Mutating a nanobody against a bacterial thioredoxin domain-containing protein

Target, a bacterial thioredoxin domain-containing protein: MGEAMIHEITDENFESEVMDAGTPCIIEFTSDWCVLCKDMVPAFEKVAEELGDKVKFCNVDTGKQRKLGITFAVGSLPYVVYVANGEMTPLFDELVSVDRLRERVQFMLDGGEVATTRPVNLAHLHR

Starting nanobody binder, numbered sequentially along the chain: DVQLQASGGGSVQAGGSLRLSCVASQNLDNFFSMGWYRQVPGSQRERVALIWMKRIKYAGSVEGRFTISRDNAKNSIYLQMNNLKPEDSAVYYCRARRRGPYWGQGTQVTVSS

Structure prediction before any mutation:
């Protein structure tokens, strides 16, 4: 059994650990004061154990990493994004089951089209 | 809310140059990434150039001919397009991403042989 590695990402190491990773990254944004984030831990660790050799699983503590919180426009927690090739794809902004997390991560790895990455003309959303 | 205003399109002969500009309504440091895309009728938009935080990437078809740049003081990004070819004819869009993508309106570039 390989170690399930959830990499701690900071404002200082984001470039080397995510931009230079050479693989897609799954990033969970959490804080020490986020009660629902604690409930997400088993699911995140389980999927990291299963898929960690194909995608790099990461955590950002939004209480400490202000620059990343702003850069990713983090709102509610837990917040999970997929990062590859300069693209950010929000996957979840709520607590989800291990099955939903696994399914969505696998969908992204299979090259699936993600509705949230489709161009959205936000000017048309104002009426 | 984020608004992007693109300009600089036009018609030129092959071998010519154009410079596209895109002005954002917010500080550029607020974006995850910014870039230029282009689209010909009947095709998907393709990424031409990207600024991903401090990194710059180009499509292979434009590398060496196009240069993306930014000016934080003017909240603007630019695309300098040199040695233009008829194949570069397309509608060009600027894009900035925070949580979701924001697109400017398209600007037509037409390169005649």
């Amino acid at each position: 059994m390989g170690e399930a590695m959830i990499h701690e990402i900071t404002d200082e190491n984001f470039e080397s650990e995510v931009m230079d990773a050479g693989t897609p990254c799954i990033i969970e944004f959490t804080s020490d004061w986020c009660v629902l984030c604690k409930d997400m831990v088993p699911a995140f660790e389980k999927v990291a154990e299963e898929l960690g050799d194909k995608v790099k699983f990461c955590n950002v503590d939004t209480g400490k990493q202000r620059k990343l919180g702003i850069t990713f426009a983090v709102g509610s927690l837990p917040y999970v994004v997929y990062v590859a090739n300069g693209e950010m794809t929000p996957l979840f902004d709520e607590l989800v089951s291990v099955d939903r997390l696994r399914e969505r991560v696998q969908f992204m790895l299979d090259g699936g089209e993600v509705a949230t990455t489709r161009p959205v003309n936000l000017a048309h959303l104002h009426r | 809310d984020v608004q992007l205003q693109a300009s600089g399109g036009g018609s030129v002969q092959a071998g010519g140059s154009l410079r596209l500009s895109c002005v954002a309504s917010q500080n550029l440091d607020n974006f995850f990434s910014m870039g230029w895309y282009r689209q010909v009728p009947g095709s998907q938009r393709e990424r031409v150039a990207l600024i991903w935080m401090k990194r710059i990437k180009y499509a292979g078809s434009v590398e060496g001919r196009f240069t993306i740049s930014r000016d934080n003081a003017k909240n603007s990004i630019y695309l300098q397009m040199n040695n233009l070819k008829p194949e570069d004819s397309a509608v060009y869009y600027c894009r900035a991403r925070r949580r979701g993508p924001y697109w400017g309106q398209g600007t037509q570039v037409t390169v005649s042989s």

Nothing here has been tested in a laboratory, and all structures and binding effects are computed predictions.

1. Problem: What does R99K do in the binder's CDR3? Solution: Predicted affinity falls sharply. Arg99 packs against the target's Tyr79, hydrogen-bonds to it and forms a salt bridge with Asp93, whereas the mutant cannot be placed reliably on the target. Lysine keeps the charge, so the site probably needs arginine's broad, flat guanidinium group. The starting design remains the best so far.

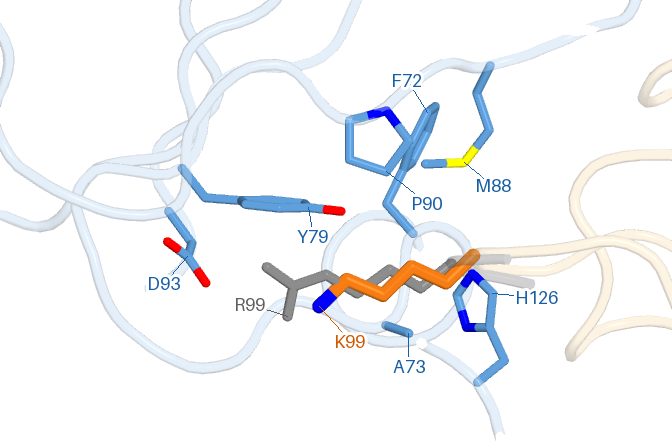
R99K near the target's Tyr79 and Asp93, with the old side chain gray, the new one orange and target residues blue. Dashes in these pictures mark polar contacts in a single prediction; some don't hold up in repeat predictions, and the text doesn't count them.

2. Problem: How does R55E + Y102F, in CDR2 and CDR3, fare? Solution: The calculation strongly disfavors it, so it is dropped. Arg55 forms salt bridges with the target's helical Glu15 and Asp20 and lies against Met19, while Tyr102 touches Leu122. The mutant's pose is uncertain. Glutamate would plausibly be repelled by the acidic helix, but the two mutations are not separated.

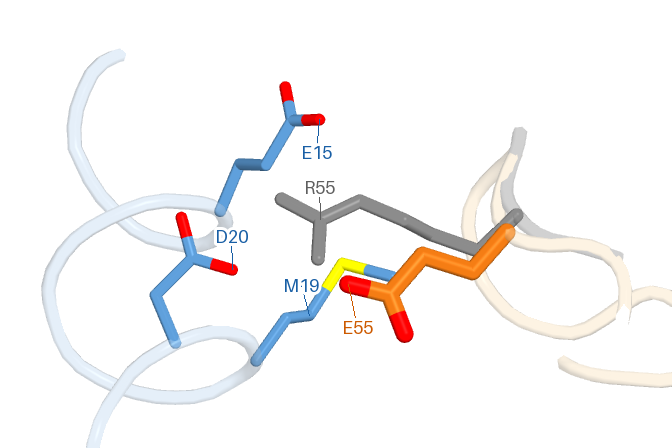
R55E, laid onto the earlier design's pose, beside the target's Glu15, Met19 and Asp20.

3. Problem: What is the effect of Y102M in CDR3? Solution: It is predicted to diminish binding and is not kept. Tyr102 rests on the target's Leu122, and with methionine no dependable pose emerges. Both side chains can pack against leucine, but a flexible chain may be a poor substitute for a rigid ring.

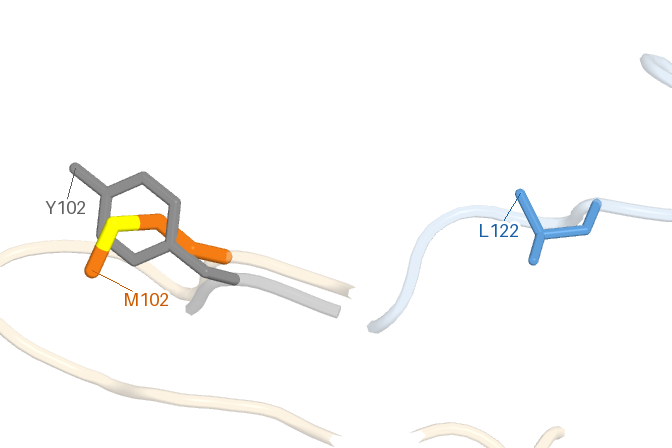
Y102M beside the target's Leu122.

4. Problem: What follows from F32D + W52S, in CDR1 and CDR2? Solution: Predicted affinity is far lower, and the pair is discarded. Phe32 packs against the target's Thr71, Phe72, Glu87 and Met88, and Trp52 covers Met19, Val83 and Gly86. The mutant has no convincing placement. Small polar side chains probably cannot replace aromatic rings on this largely nonpolar surface, though each mutation's share is unknown.

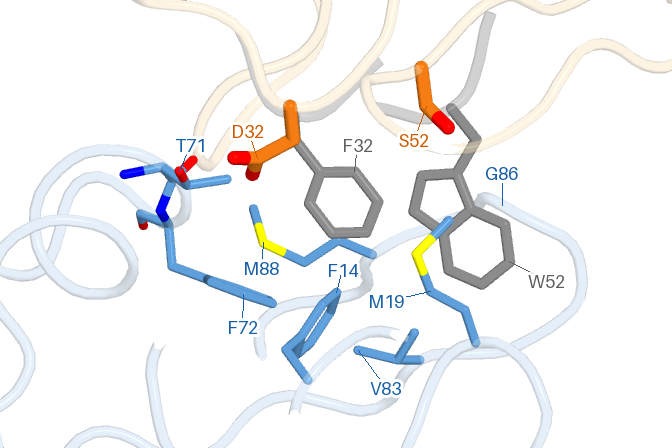
F32D + W52S, laid onto the earlier design's pose, near the target's Met19, Phe72, Val83 and Met88.

5. Problem: How does R97P in CDR3 affect the design? Solution: It is predicted to be harmful and is left behind. Arg97 lies along the target's strand residue Met88 and hydrogen-bonds to its backbone. The mutant's position on the target is unresolved. Proline has neither a polar side chain nor a backbone NH, so it probably cannot make that bond, and it may also distort the loop.

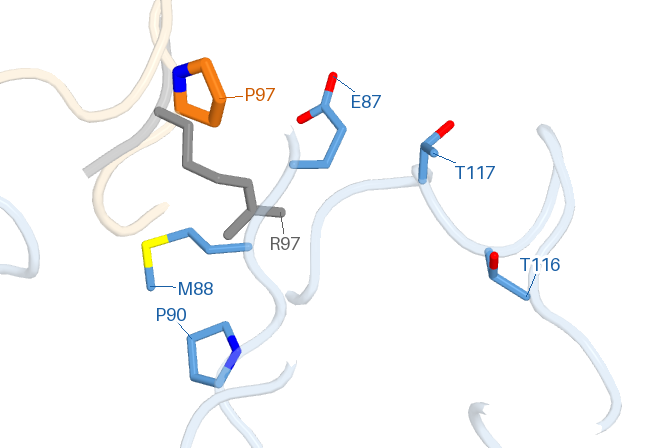
R97P near the target's Glu87, Met88 and Pro90.

6. Problem: What happens with F32Y + R55Q, in CDR1 and CDR2? Solution: Predicted affinity drops steeply, so the starting design stands. No trustworthy pose is available for comparison. Tyrosine adds a hydroxyl where Phe32 meets the target's Phe72 and Met88, and glutamine lacks the charge that pairs Arg55 with Glu15 and Asp20. Either change could be responsible.

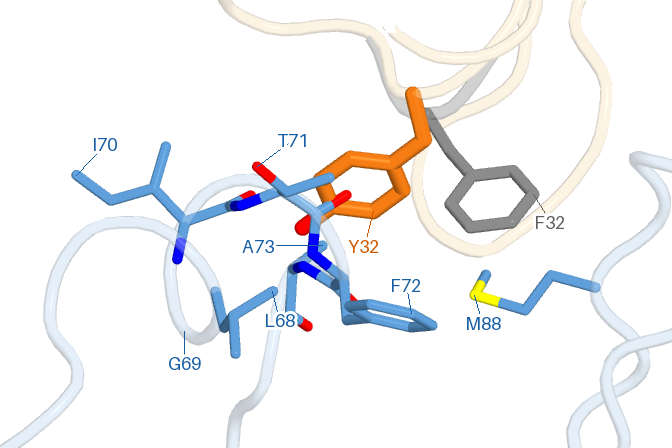
F32Y, laid onto the earlier design's pose, near the target's Thr71, Phe72 and Met88.

7. Problem: What does R97N + P101V do in CDR3? Solution: It is predicted to boost binding and becomes the best design so far. Asn97 keeps the hydrogen bond to the target's Met88 backbone but packs on Glu87 instead of Met88. Pro101 grazes Val120, whereas Val101 grazes Thr116 and Thr117. The binder shifts, so that Phe32 also packs on Val83 and Gly86, and Ser33 hydrogen-bonds to the Gly86 backbone. The Arg47–Glu87 and Arg99–Asp93 salt bridges disappear, as does Leu50's contact with Gly86. A closer CDR1 fit may outweigh these losses, but neither mutation can be credited alone.

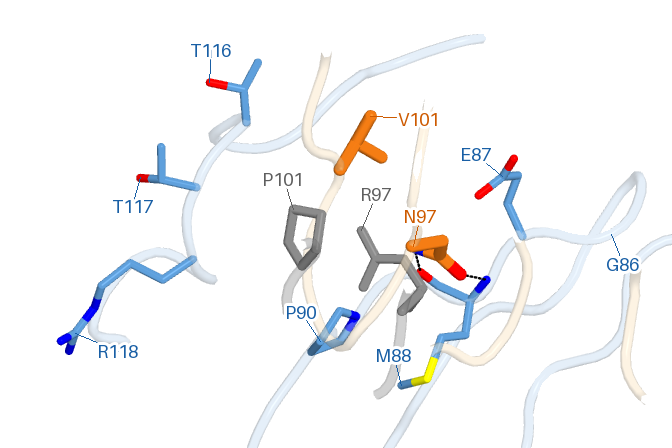
R97N + P101V near the target's Glu87, Met88, Thr116 and Thr117.

8. Problem: How does F32D fare alone in CDR1? Solution: The calculation disfavors it heavily, and Phe32 stays. In the best design so far, this ring sits among the target's Phe14, Thr71, Phe72, Val83, Gly86, Glu87 and Met88. With aspartate, the model finds no credible arrangement. The likely cost is lost nonpolar packing, together with a buried negative charge near Glu87.

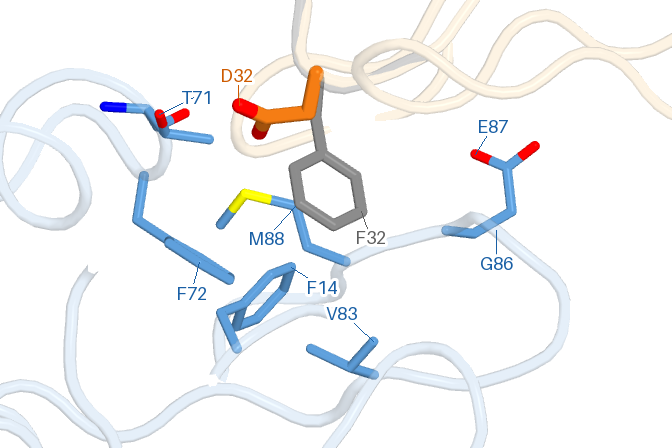
F32D, laid onto the earlier design's pose, among the target's Phe14, Phe72, Val83, Glu87 and Met88.

9. Problem: What comes of W52F + G100K, in CDR2 and CDR3? Solution: Predicted affinity is lower, and neither mutation is kept. Phe52 touches the target's Met19 and Gly86 just as Trp52 does, while Lys100 loses Gly100's faint contact with Thr116. The pose moves: Phe32 trades Phe14 and Val83 for Met19, Asn97 leaves Glu87, and Arg98 reaches Ile70 and Ala73. Either the smaller ring or the loss of glycine's flexibility might unsettle the fit.

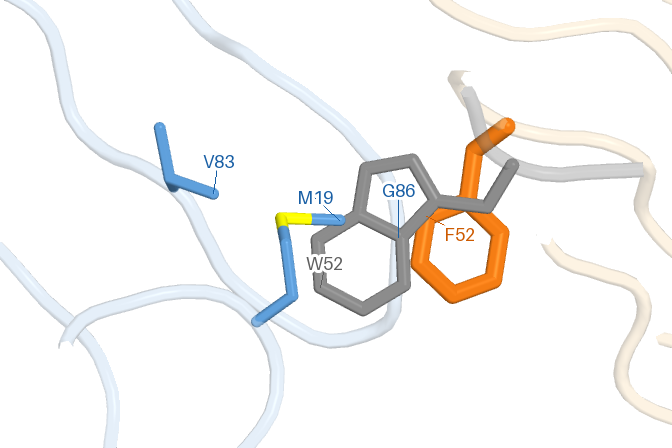
W52F beside the target's Met19, Val83 and Gly86.

10. Problem: What is the result of K54S + R55K in CDR2? Solution: Predicted affinity rises, making this the best design so far. Lys54 has no lasting target contact, while Ser54 brushes the target's Glu15 and Met19. Lys55 preserves Arg55's salt bridges with Glu15 and Asp20 and its packing on Met19, and also packs against Glu15. Either positive side chain seems to suit this acidic helix, and the source of the gain is not isolated.

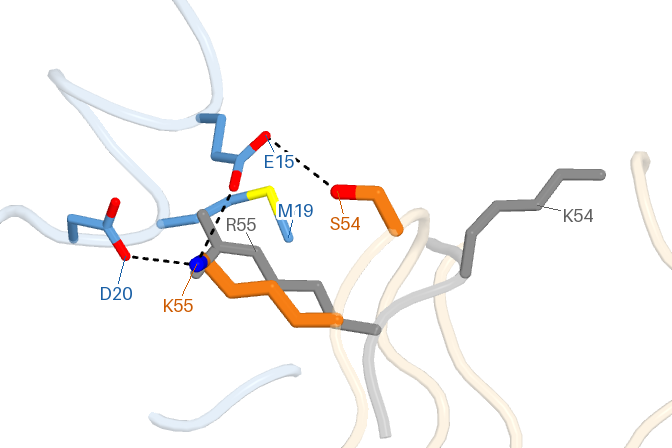
K54S + R55K beside the target's Glu15, Met19 and Asp20.

11. Problem: How does N30T + V101N, in CDR1 and CDR3, compare? Solution: It is predicted to diminish binding and is set aside. Neither Asn30 nor Thr30 holds a contact with the target. Val101 lightly touches the target's Glu87 and Thr117, and Asn101 adds equally faint contacts with Thr116 and Arg118. These contacts do not explain the decline.

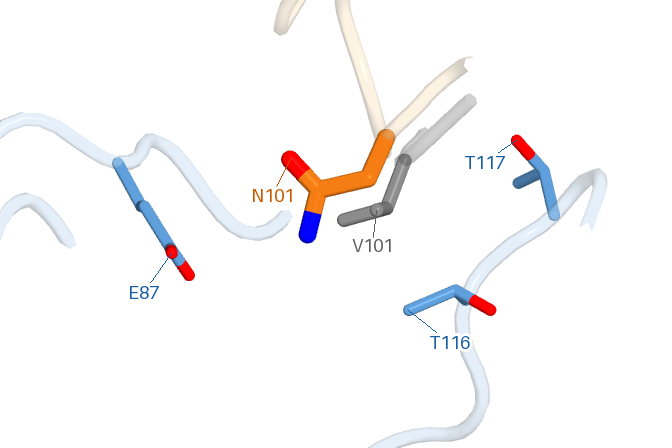
V101N near the target's Glu87, Thr116 and Thr117.

12. Problem: What does K55L + R99A do in CDR2 and CDR3? Solution: It is predicted to be very harmful and is not adopted. Leu55 still packs on the target's Met19 but gives up Lys55's salt bridges with Glu15 and Asp20. Arg99 packs on Ala73 and Tyr79 and hydrogen-bonds to Tyr79 and the Ala73 backbone, whereas Ala99 only skims Met88 and Pro90. Losing polar anchors in both loops probably accounts for the fall.

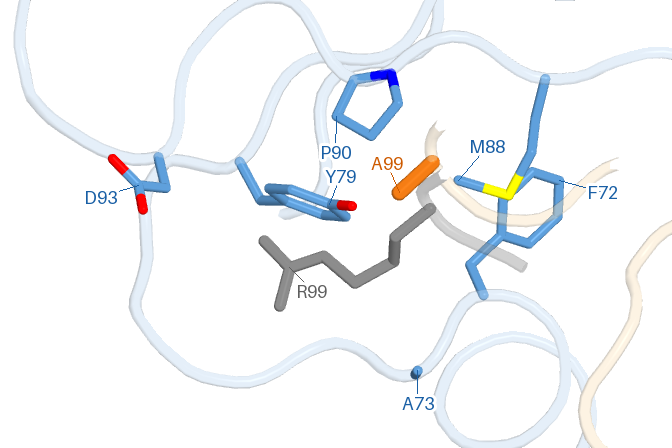
R99A near the target's Ala73, Tyr79, Met88 and Pro90.

13. Problem: What is the effect of M53L in CDR2? Solution: The calculation favors it, and this mutant becomes the best design so far. Met53 packs on the target's helical Phe14, Met19 and Thr71, and Leu53 keeps Met19 and Thr71 but lets go of Phe14. The contacts alone do not explain the gain. Leucine is less flexible and may pay less to settle into this nonpolar patch.

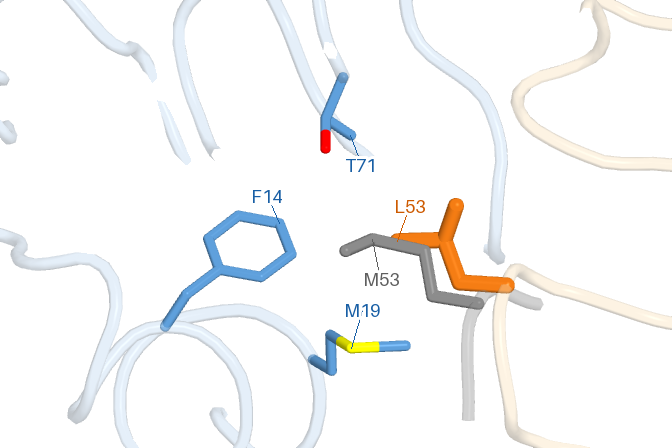
M53L beside the target's Phe14, Met19 and Thr71.

14. Problem: What happens with W52L in CDR2? Solution: Predicted affinity is much lower, so Trp52 is retained. Its indole ring lies over the target's Met19 and Gly86, and the leucine mutant cannot be positioned with any certainty. Being nonpolar is apparently not enough here. Glycine has no side chain, which leaves exposed backbone that a broad, flat ring probably covers best.

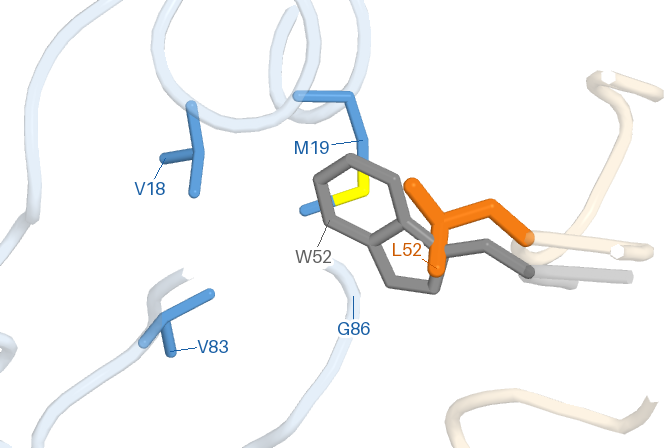
W52L near the target's Val18, Met19, Val83 and Gly86.

15. Problem: How does R99A fare alone in CDR3? Solution: Predicted affinity falls, and Arg99 stays. Arginine hydrogen-bonds to the target's Tyr79 and Ala73 backbone and packs on Tyr79, Met88 and Pro90, while alanine just grazes the last two. Arg98 now reaches Ile70 and Ala73, but the Tyr37–Glu87 hydrogen bond and Val101's packing on Thr116 are lost. The larger drop in mutant 12 suggests that K55L adds a cost of its own, although the parent designs differ.

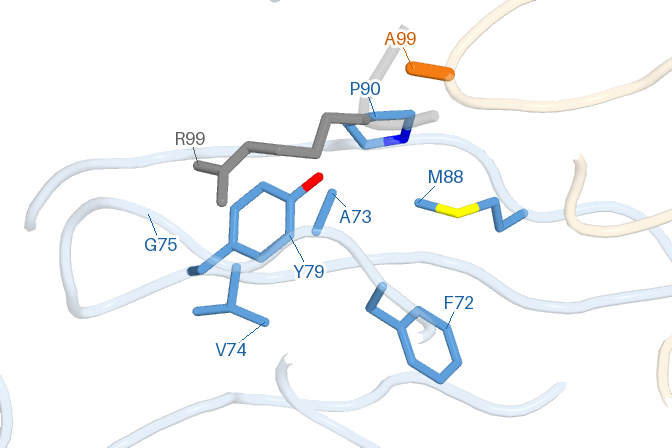
R99A near the target's Ala73, Tyr79, Met88 and Pro90.

16. Problem: What follows from S33N + V101P, in CDR1 and CDR3? Solution: The pair is disfavored by the calculation and is dropped. Asn33 keeps Ser33's hydrogen bond to the target's Gly86 backbone and adds one to Glu87, but Pro101 loses Val101's packing on Thr116. Arg98 gains contact with Ala73, while the Phe32–Gly86 and Asn97–Glu87 contacts and the Arg99–Tyr79 hydrogen bond disappear. The new bond seems not to repay these losses, which either mutation could cause.

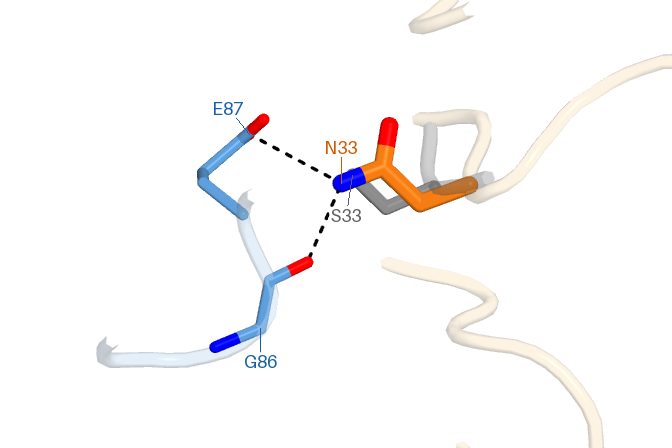
S33N beside the target's Gly86 and Glu87.

17. Problem: What does R95K + N97D do in CDR3? Solution: It is predicted to diminish binding greatly and is not kept. Lys95 maintains Arg95's salt bridge with the target's Glu87 and also packs against it. Asp97 retains the hydrogen bond to the Met88 backbone but loses Asn97's packing on Glu87. Repulsion between Asp97 and Glu87 is a plausible cause, though a cost from Lys95 cannot be excluded.

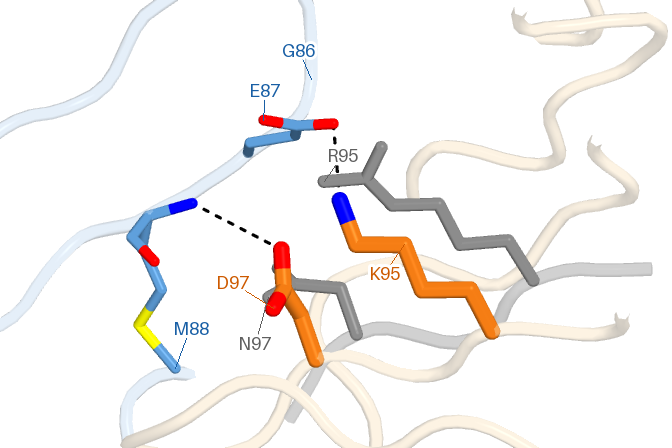
R95K + N97D near the target's Gly86, Glu87 and Met88.

The best design overall is mutant 13, which carries M53L + K54S + R55K + R97N + P101V. Its predicted affinity is far higher than that of the starting design, and its modelled interface is moderately confident.

Final sequence: DVQLQASGGGSVQAGGSLRLSCVASQNLDNFFSMGWYRQVPGSQRERVALIWLSKIKYAGSVEGRFTISRDNAKNSIYLQMNNLKPEDSAVYYCRANRRGVYWGQGTQVTVSS

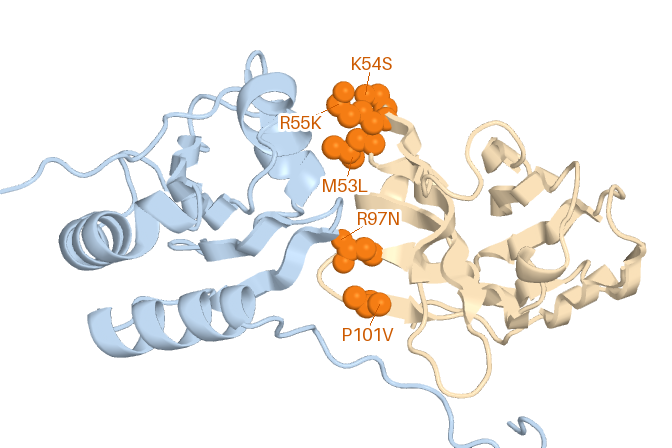
The whole final complex, with the target pale blue, the binder pale orange and the side chains that differ from the start as orange spheres.

What does this target want from a binder? The predictions favor nonpolar cover for its Met19, Thr71, Phe72, Val83, Gly86 and Met88, supplied by the binder's Phe32, Trp52 and Leu53. They favor a positive charge at position 55, facing Glu15 and Asp20, and arginine specifically at 99, reaching Ala73 and Tyr79. Around the target's Asn85 to Met88, the preferred model has polar partners in Ser33, Tyr37, Arg47, Arg95 and a neutral Asn97, with Val101 resting on Thr116 nearby.

The predictions disfavor aspartate at 32, leucine at 52, proline at 97, lysine or alanine at 99 and, in the starting design, methionine at 102. Removing or reversing the charge at 55 and placing an acid at 97 also look worth avoiding, though that evidence comes only from paired mutations.